# Around an Exposed Methionine: A Minibinder Against a Tetrahydropterin Synthase

A methionine is the residue to look at first on this target. It sits in a surface loop with a histidine and an arginine just before it, so one small patch offers a greasy side chain, a ring that can hydrogen-bond, and a positive charge. The target is 6-carboxy-5,6,7,8-tetrahydropterin synthase from an Acidobacteriota bacterium, and the binder is a minibinder, a small single-chain protein.

Target sequence: MAVSLERVYRFSAGHLYRRPEWSDAENERQFGRCSWPPGHGHNYRLTVTVGGAVDGRTGFVVDLALLDRLVRERVVERLDHRMLQEAIPEFRADGGGKIPSGENLALWIRDELRDHLPPGVRLLAIRVGEDDDLAATWVREAGEPE

Starting binder sequence: MRRRDRRALAKLDEALRRNRRRIREVFVIKQALLPRYPFVMVNFYDDDEHEDFYFYDVDLDELRRVVERNGLELED

Structure prediction before any mutation:
């Protein structure tokens, strides 16, 4: 694997962090303002990093139109203008109730994309930025199967 | 209409009027399982700048009218 490529996508979504089994005081202590109904809006910055050989005929690691279509259809269009804890089944109360943190979002996006990349292209990282100074990143570990 | 919602609408109207030229989009964050939307985001052309406006039970038609009289479109 010789070259990686980063592509940035944007979507706007809201989130609310609450555990129903915790008191209001415990939710406030753990999540602060992120636990305040009805939630907060963020302009998310999604960086998708892929890797592969540079094609000798085109000079590309991946067809960008294909990558963009994949990410738009499986991630951006599903989340844009939505509450994350409603848009993502695993984040719904009836789907396990995962907190819609940047960390859990990065892992969910990884799982939505990793098995749909074209042959020879591997997912290397997912970075989810929810503001200027906070991001969560999943990075593919050495030896991790595809 | 609730007193808080009237105040929130007035604040939204003022913000839209003052900032009209730098507003990229205005939309309601949708909740599929609830009868009301949780809030309105106003996004500016600066990628990281936005304002949120919160309502208890706003009439969507009234909200749309406020946005449209400022020359903007409320996105679904």
């Amino acid at each position: 694997m010789a070259v990686s490529l980063e592509r940035v996508y944007r979507f706007s979504a809201g989130h609310l962090y609450r555990r129903p089994e915790w008191s209001d005081a415990e939710n406030e202590r753990q999540f602060g303002r992120c636990s305040w109904p009805p939630g907060h809006g963020h302009n998310y910055r999604l960086t998708v990093t892929v890797g592969g050989a540079v094609d000798g005929r085109t000079g590309f690691v991946v067809d960008l139109a294909l990558l963009d279509r994949l990410v738009r259809e499986r991630v951006v269009e599903r989340l844009d203008h939505r509450m994350l804890q409603e848009a993502i089944p695993e984040f719904r109360a009836d789907g396990g109730g995962k907190i819609p943190s940047g960390e859990n979002l990065a892992l969910w996006i990884r799982d939505e994309l990793r098995d749909h990349l074209p042959p020879g292209v591997r997912l290397l990282a997912i970075r989810v930025g929810e503001d200027d100074d906070l991001a969560a990143t999943w990075v593919r570990e050495a030896g991790e199967p595809e | 209409m609730r007193r808080r919602d009237r105040r929130a609408l007035a604040k939204l109207d003022e913000a839209l009027r003052r900032n009209r030229r730098r507003i990229r989009e205005v939309f309601v964050i949708k909740q599929a399982l609830l009868p009301r939307y949780p809030f309105v985001m106003v996004n500016f052309y600066d990628d990281d700048e936005h304002e949120d406006f919160y309502f208890y039970d706003v009439d969507l038609d009234e909200l749309r009218r406020v946005v449209e009289r400022n020359g903007l479109e409320l996105e679904d």

The methionine is the target's M83, and its neighbors are H81 and R82. Nearby lie the strand residues S12, A13 and G14, the loop prolines P37 and P38, the strand residues H40 to N43, and the acidic E86. A second charged area holds R10, R45 and D132.

The starting binder covers this surface with three strands and the loops between them. On its first strand, F27 contacts the target's S12 and H81. In the loop that follows, I29 lies against the target's M83 and the backbone of A32 hydrogen-bonds to E86. On the second strand, F39 and M41 cover the glycine-rich strand. Further on, D47 and D48 face the target's arginines.

Both the structures and the outcomes here are computed, not measured, with each complex judged at its predicted interface. Whether any of these designs binds in reality is unknown. Each mutant is compared with the baseline, the best design so far, and replaces it only if it scores above it.

## 1. Q31N + N43Y + D48W

This mutant, with swaps in the first loop, on strand 2 and in the loop before strand 3, scores below the baseline, which stays as it is. The binder's N31 still touches the target's M83. Y43 keeps a hydrogen bond to S12 and adds one to the backbone of H42, while W48 gives up a salt bridge with R45 to lie across R45 and the acidic stretch from E130 to D132. One plausible cost is that lost charge pairing, though the three swaps are not separated.

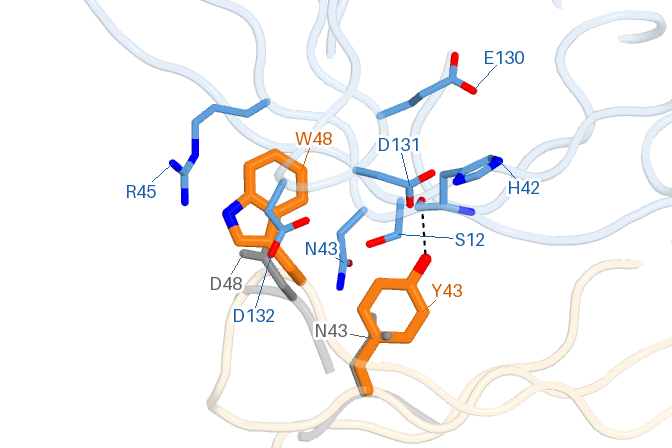
Close-up of D48W and N43Y near the target's S12, H42, N43, R45 and D132, with the old side chains gray, the new ones orange and the target's residues blue. In every panel, a dashed line is a polar contact in that particular model; only those that persist from model to model count as bonds in the text.

## 2. N43Q

On its own, this strand 2 swap is computed to be unfavorable, and the baseline is kept. The binder's N43 hydrogen-bonds to both S12 and N43 of the target; Q43 keeps only the bond to the target's N43. Glutamine has the same amide group on a longer chain, and the extra length probably suits this spot less well.

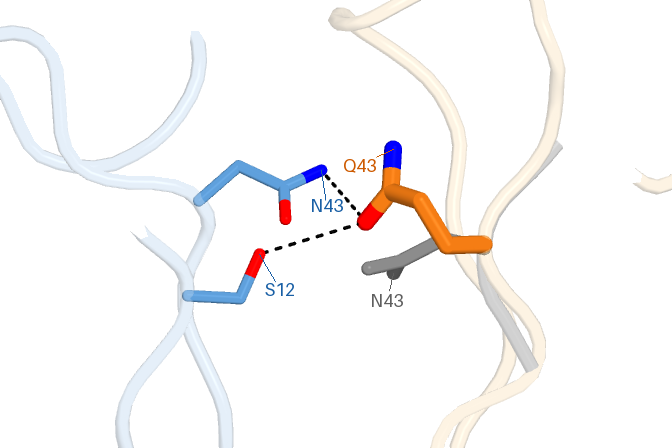
Close-up of N43Q beside the target's S12 and N43.

## 3. L34F + P38K

The pair, one swap in the first loop and one at the start of strand 2, is predicted to stabilize the complex, and this mutant becomes the new baseline. The binder's L34 has no steady contact with the target, whereas F34 lies against L16, P37 and P38. K38, like the proline it replaces, touches nothing on the target. A flat aromatic ring commonly pairs well with prolines, so F34 is the likelier source of the gain, but neither swap is tested alone.

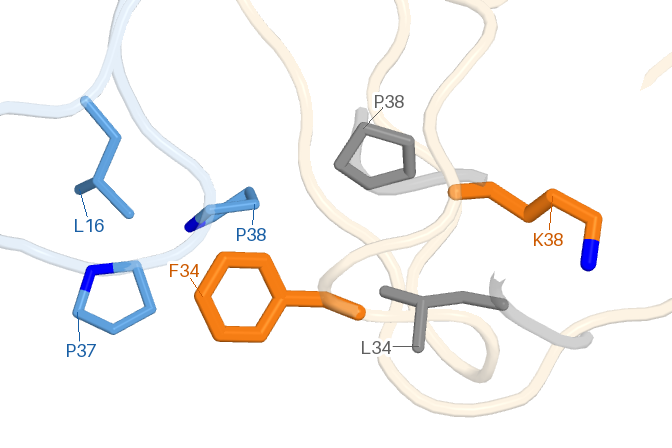
Close-up of L34F and P38K near the target's L16, P37 and P38, with the old binder laid onto the new pose.

## 4. F27T

Predicted affinity is lower for this strand 1 mutant, so the baseline holds. The binder's F27 packs against the target's S12 and H81. T27 keeps H81, now with a hydrogen bond as well, but loses S12, and F39 lets go of P38 and G39. The new polar bond apparently does not repay the loss of a large nonpolar surface.

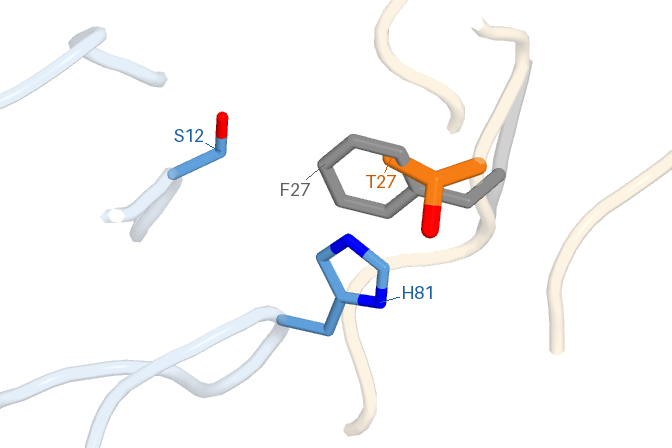
Close-up of F27T beside the target's S12 and H81.

## 5. F27Y + Q31E + Y37K

Together these swaps, one on strand 1 and two in the first loop, put the mutant far below the baseline, which is retained. The binder's Y27 still covers H81 but not S12, and E25 loses its hydrogen bond to H81. E31 keeps M83 yet brings a negative charge close to the target's E86. K37 no longer touches P38, which Y37 did. Repulsion between E31 and E86 is a reasonable suspect, but the swaps cannot be ranked from this mutant.

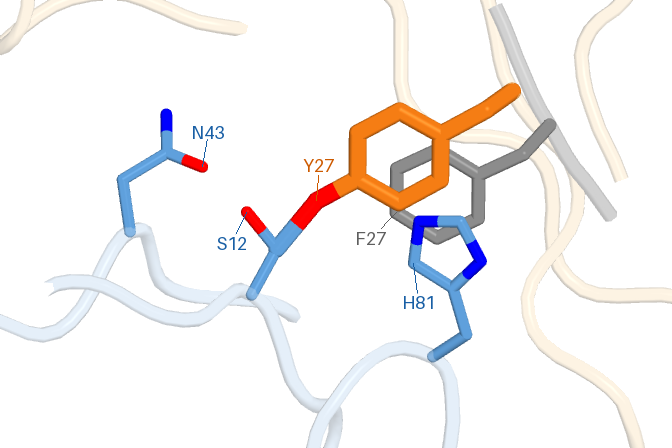
Close-up of F27Y near the target's S12, N43 and H81.

## 6. I29Y + F34M + N43Y

This combination is predicted to destabilize the complex strongly; the baseline does not change. At first glance the contacts look healthy. In the first loop, the binder's Y29 reaches A13 and H81 as well as R82 and M83, and hydrogen-bonds to the backbone of S12. But M34 loses P38, Y43 loses its hydrogen bonds to S12 and N43, and the backbone pairing between K30 and the target's H81 disappears. The bulk of Y29 may be what disturbs that pairing, an inference the combined swaps leave untested.

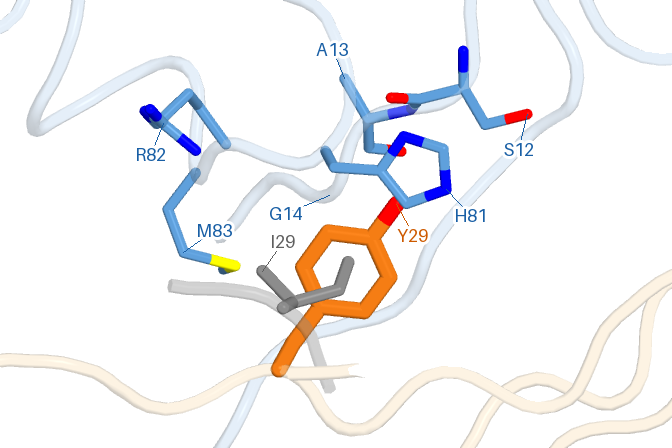
Close-up of I29Y among the target's S12, A13, G14, H81, R82 and M83.

## 7. F39L + D52E

With one swap on strand 2 and one on strand 3, the mutant scores level with the baseline and is not carried forward. The binder's F39 spans P38, G39, H40 and M83, while L39 keeps only H40. E52 still hydrogen-bonds to the backbone of G41, as D52 does, which fits its having the same acidic group. Y54 loses its bond to the backbone of G39. The contacts alone would suggest a penalty, and they do not explain why none appears.

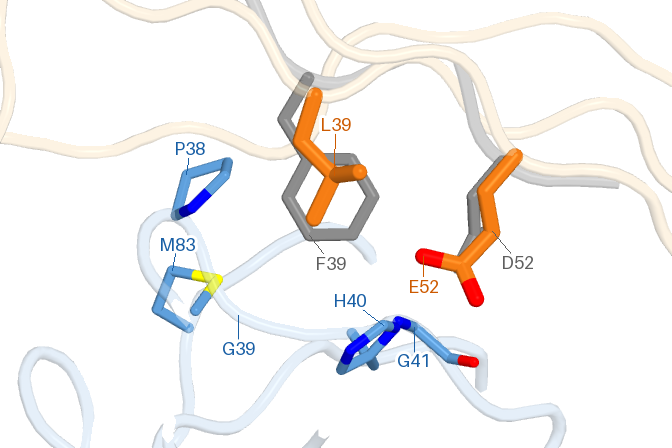
Close-up of F39L and D52E near the target's P38, G39, H40, G41 and M83.

## 8. Y37A

Removing this loop side chain leaves predicted affinity essentially unchanged, and the baseline stays. The binder's Y37 lies on the target's P38; A37 is too small to reach it. The neighboring F34 also gives up L16 and P37 in this model. Perhaps Y37 sits at an edge where its contact adds little, although the contacts do not settle the matter.

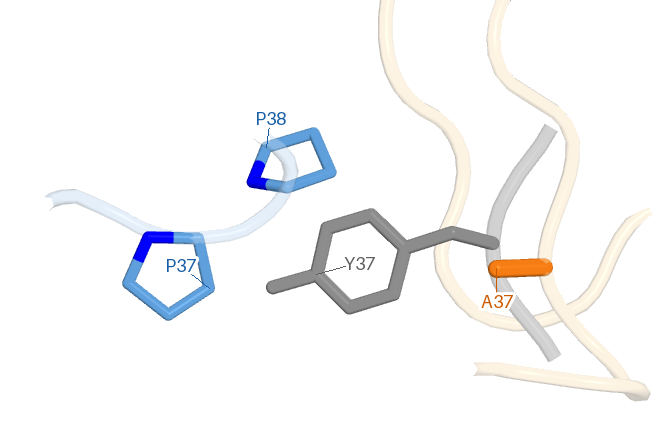
Close-up of Y37A beside the target's P37 and P38.

## 9. F39L

Tested alone, this strand 2 swap is computed to be neutral, and the baseline is again kept. As in the earlier pairing with D52E, the binder's L39 holds H40 and drops P38, G39 and M83. Elsewhere, Y37 gains P37 and M41 gains H42, while K30 loses its backbone bonds with H81. Leucine is still nonpolar, which may be enough at this position.

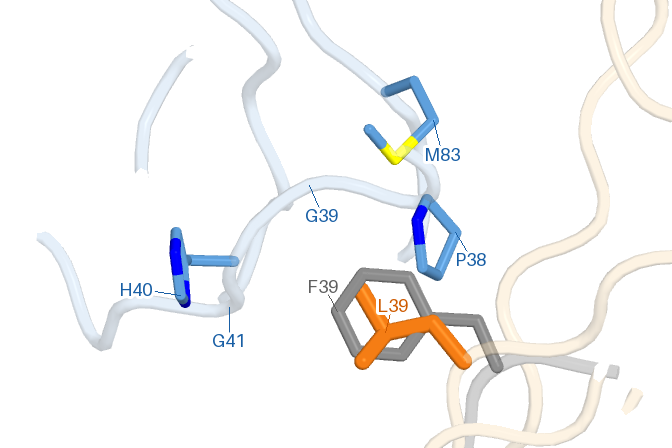
Close-up of F39L near the target's P38, G39, H40, G41 and M83.

## 10. R24L

This swap at the start of the binding stretch of strand 1 scores below the baseline, which remains in place. The binder's R24 only grazes the target's S12 and N43, and L24 has no steady contact at all. D47, some way off, also stops packing on R10. These small changes hardly account for the drop; the loss of a positive charge may matter, but the contacts do not show how.

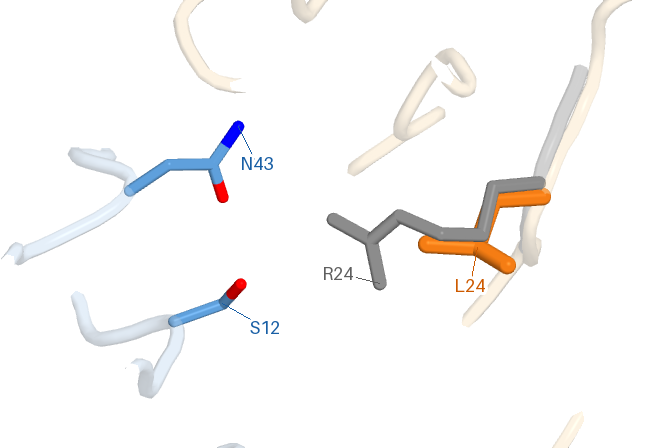
Close-up of R24L beside the target's S12 and N43.

## 11. I29V + L33F

Two nonpolar swaps in the first loop give a mutant whose predicted affinity is about the same, so the baseline carries on. The binder's V29 covers R82 and M83 just as I29 does. F33 keeps its backbone hydrogen bond to the target's E86 and still packs there, but leaves Q85. Both positions retain their nonpolar character, which fits the flat result.

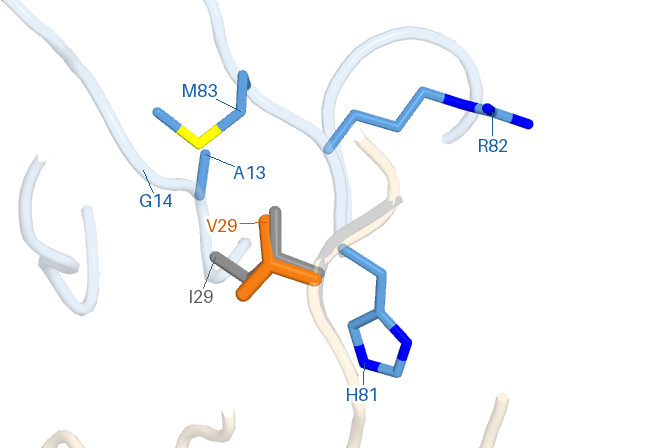
Close-up of I29V near the target's A13, G14, H81, R82 and M83.

## 12. R24M + K30I

The mutant is predicted to be strongly destabilized at the interface, and the baseline stands. In the baseline, the binder's K30 pairs through its backbone with H81 and M83, with its side chain close to the like-charged R82. The mutant's placement on the target is too uncertain to read new contacts from. Relieving the clash of charges might have been expected to help, so the contacts leave this result unexplained. R24L already costs something alone, so R24M may contribute.

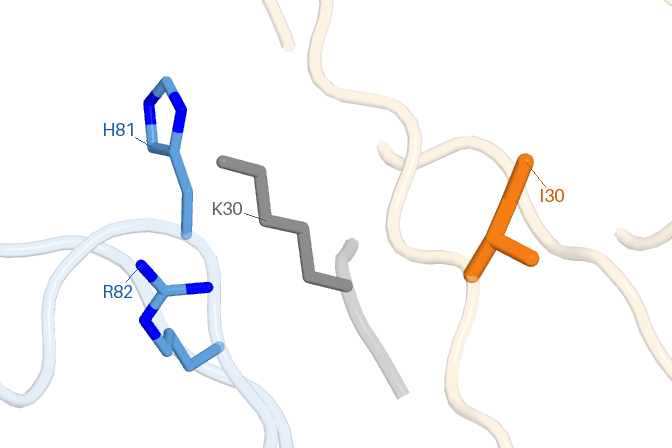
Close-up of K30I near the target's H81 and R82, with the variant laid onto the earlier design's pose.

## 13. E25S + Q31E + Y54E

Spread over strand 1, the first loop and strand 3, these swaps are computed to be highly unfavorable, and the baseline is untouched. What they put at risk is clear: the binder's E25 hydrogen-bonds to H81, Q31 covers M83, and Y54 packs on P38 while bonding to the backbone of G39. No trustworthy docked arrangement emerges for the mutant, so its replacement contacts are unknown. New negative charge at 31, in a region that includes the target's E86, is one likely problem among several.

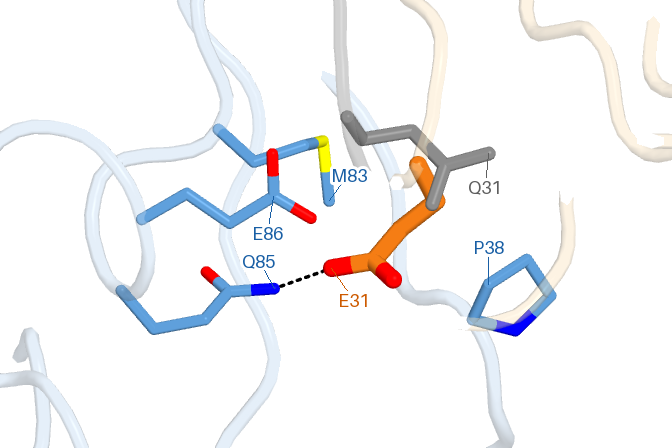
Close-up of Q31E near the target's P38, M83, Q85 and E86.

## 14. I29M

This single swap in the first loop is predicted to stabilize the complex, and it becomes part of the new baseline. The binder's I29 covers R82 and M83; M29 covers both and extends to A13, G14 and H81. M41 also picks up H42. Methionine is long, flexible and nonpolar, so it can plausibly follow this mixed surface better than a branched isoleucine.

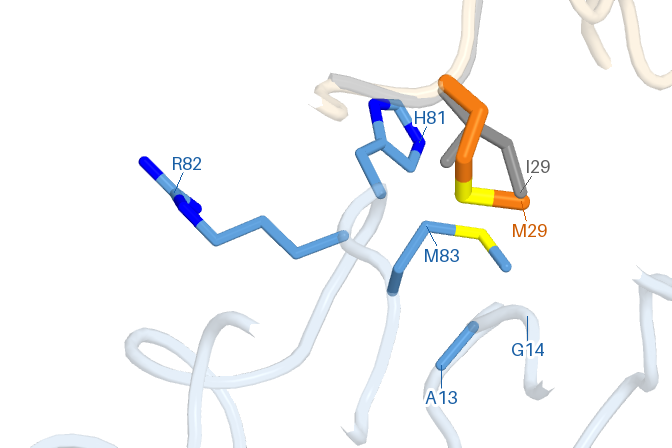
Close-up of I29M among the target's A13, G14, H81, R82 and M83.

## 15. A32E

Adding a negative charge in the first loop leaves the mutant level with the baseline, which is kept. The binder's residue 32 holds the target's E86 through its backbone, and that hydrogen bond survives. The new side chain sits near the like-charged E86. Any repulsion seems to be small, perhaps because the backbone bond does not depend on the side chain.

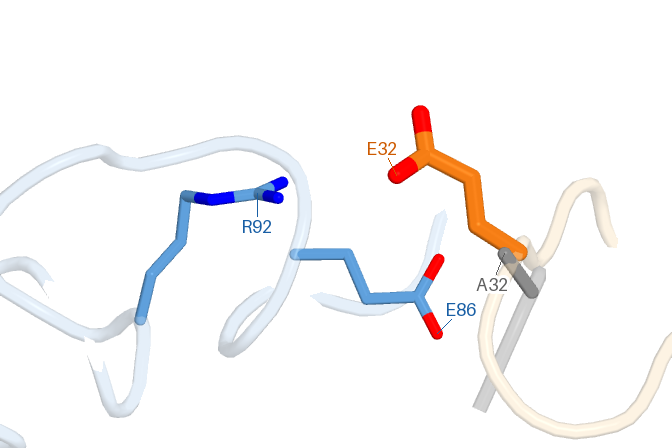
Close-up of A32E near the target's E86 and R92.

## 16. E25D + F34H

Predicted affinity is far lower for this pair on strand 1 and in the first loop, so the baseline remains. The binder's D25, one carbon shorter than E25, loses H81. H34 loses L16, P37 and P38 altogether. Some contacts appear elsewhere, including a hydrogen bond from Q31 to the backbone of P38, but they do not compensate. Histidine is more polar than phenylalanine and probably a poorer partner for this nonpolar pocket, though the two losses are not separated.

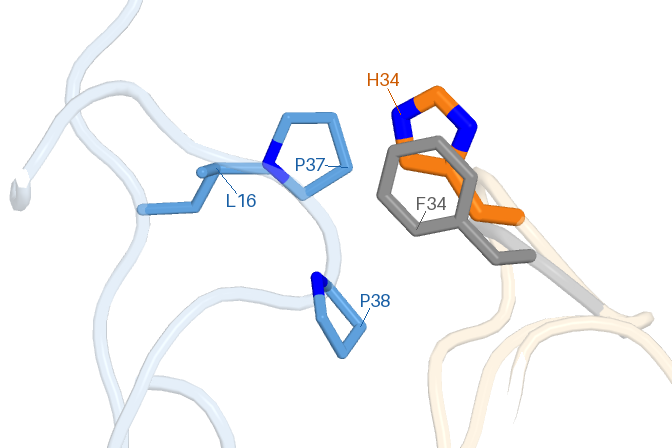
Close-up of F34H near the target's L16, P37 and P38.

## 17. E25K + F39M + D48S

The three-swap mutant, altered on strands 1 and 2 and in the loop before strand 3, scores below the baseline and is set aside. The binder's K25 keeps its hydrogen bond to H81 and gains a salt bridge with the target's D80. S48 still packs on D132, without the like charge. M39, however, keeps only M83 of the four residues F39 touches. Since F39L is neutral despite similar losses, the contacts do not identify the culprit.

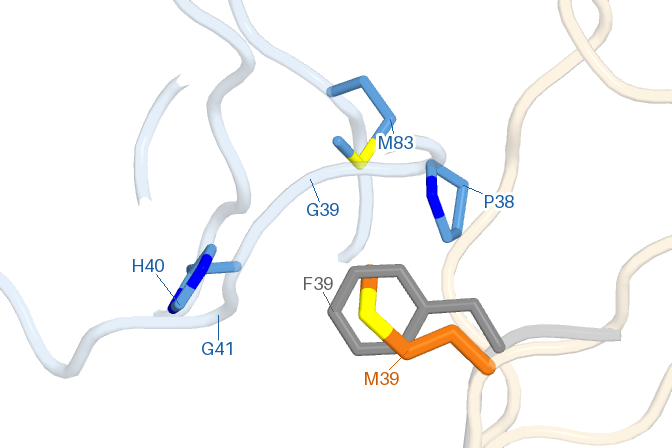
Close-up of F39M near the target's P38, G39, H40, G41 and M83.

## 18. Q31M + N43T + D47P

Here the combined swaps are computed to be favorable, and the mutant becomes the baseline. In the first loop, the binder's M31 covers P38 as well as M83. T43 barely brushes S12 and N43, giving up N43's hydrogen bonds. P47 trades a salt bridge with R10 for simple packing, while its backbone keeps the bond to the target's N43, which the backbone of E49 now joins. Nonpolar M31 beside M83 and P38 is a sensible source of the gain, but no swap is isolated.

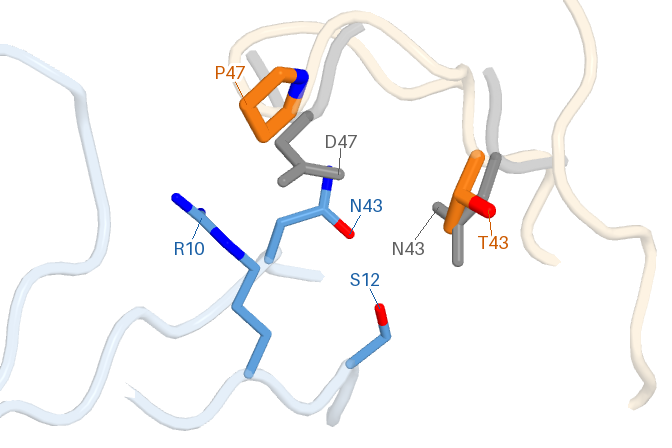
Close-up of D47P and N43T near the target's R10, S12 and N43.

## 19. F27K + M29R + M41I

This mutant, changed on strand 1, in the first loop and on strand 2, scores far below the baseline, which is kept. The swaps affect three nonpolar contacts: the binder's F27 on S12 and H81, M29 on the patch from A13 to M83, and M41 on S12, G41 and H42. The mutant cannot be placed on the target with confidence, so its contacts cannot be compared. Two new positive charges, one at a position that faces the target's R82, are the likeliest trouble.

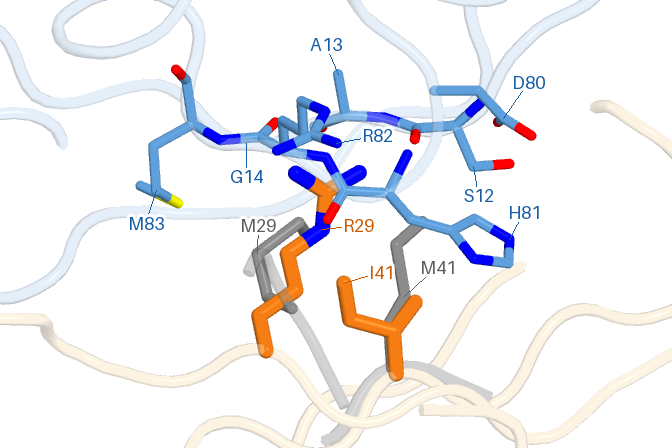
Close-up of M29R and M41I near the target's S12, A13, G14, H81, R82 and M83, with the variant laid onto the earlier design's pose.

## The best design

The best design overall is the mutant from section 18. It carries L34F + P38K + I29M + Q31M + N43T + D47P relative to the starting binder, and its predicted affinity is far higher.

Final binder sequence: MRRRDRRALAKLDEALRRNRRRIREVFVMKMALFPRYKFVMVTFYDPDEHEDFYFYDVDLDELRRVVERNGLELED

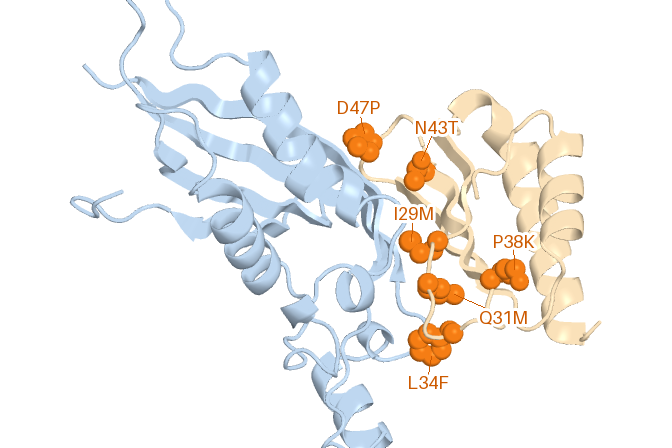
The whole final complex, with the target pale blue, the binder pale orange, and the side chains that differ from the start shown as orange spheres.

## What this target wants from a binder

The predictions favor a nonpolar first loop laid over the target's M83 and its prolines. At binder position 29, methionine is the best-supported choice, since it improves the score alone; valine appears tolerable, while mutants with tyrosine or arginine there do far worse in combinations. At 31, methionine appears in a successful mutant and glutamate in two that fail badly, so a nonpolar side chain looks wiser than an acidic one near E86. At 34, phenylalanine suits L16, P37 and P38, and the mutants with methionine or histidine fall well short, again alongside other swaps.

On strand 1, keep a large nonpolar ring at 27, where threonine alone is costly. Glutamate at 25 is a sound default for reaching H81: every mutant that changes it scores lower, though never in isolation. R24 is also worth keeping, even though its contacts do not say why.

Other positions are more forgiving. Leucine can replace phenylalanine at 39, alanine can replace tyrosine at 37, and glutamate is tolerated at 32, where the backbone makes the bond to E86. At 43, avoid lengthening the side chain to glutamine; small threonine is acceptable in the best design. At 47, proline is compatible with a better score, so the salt bridge with R10 does not look essential.

On strand 3, the acidic side chain at 52 holds the backbone of G41, and glutamate serves about as well as aspartate. The broad lesson is to match nonpolar side chains to M83 and the prolines, preserve the backbone pairing around H81 and E86, and be wary of placing new charge in the middle of that surface.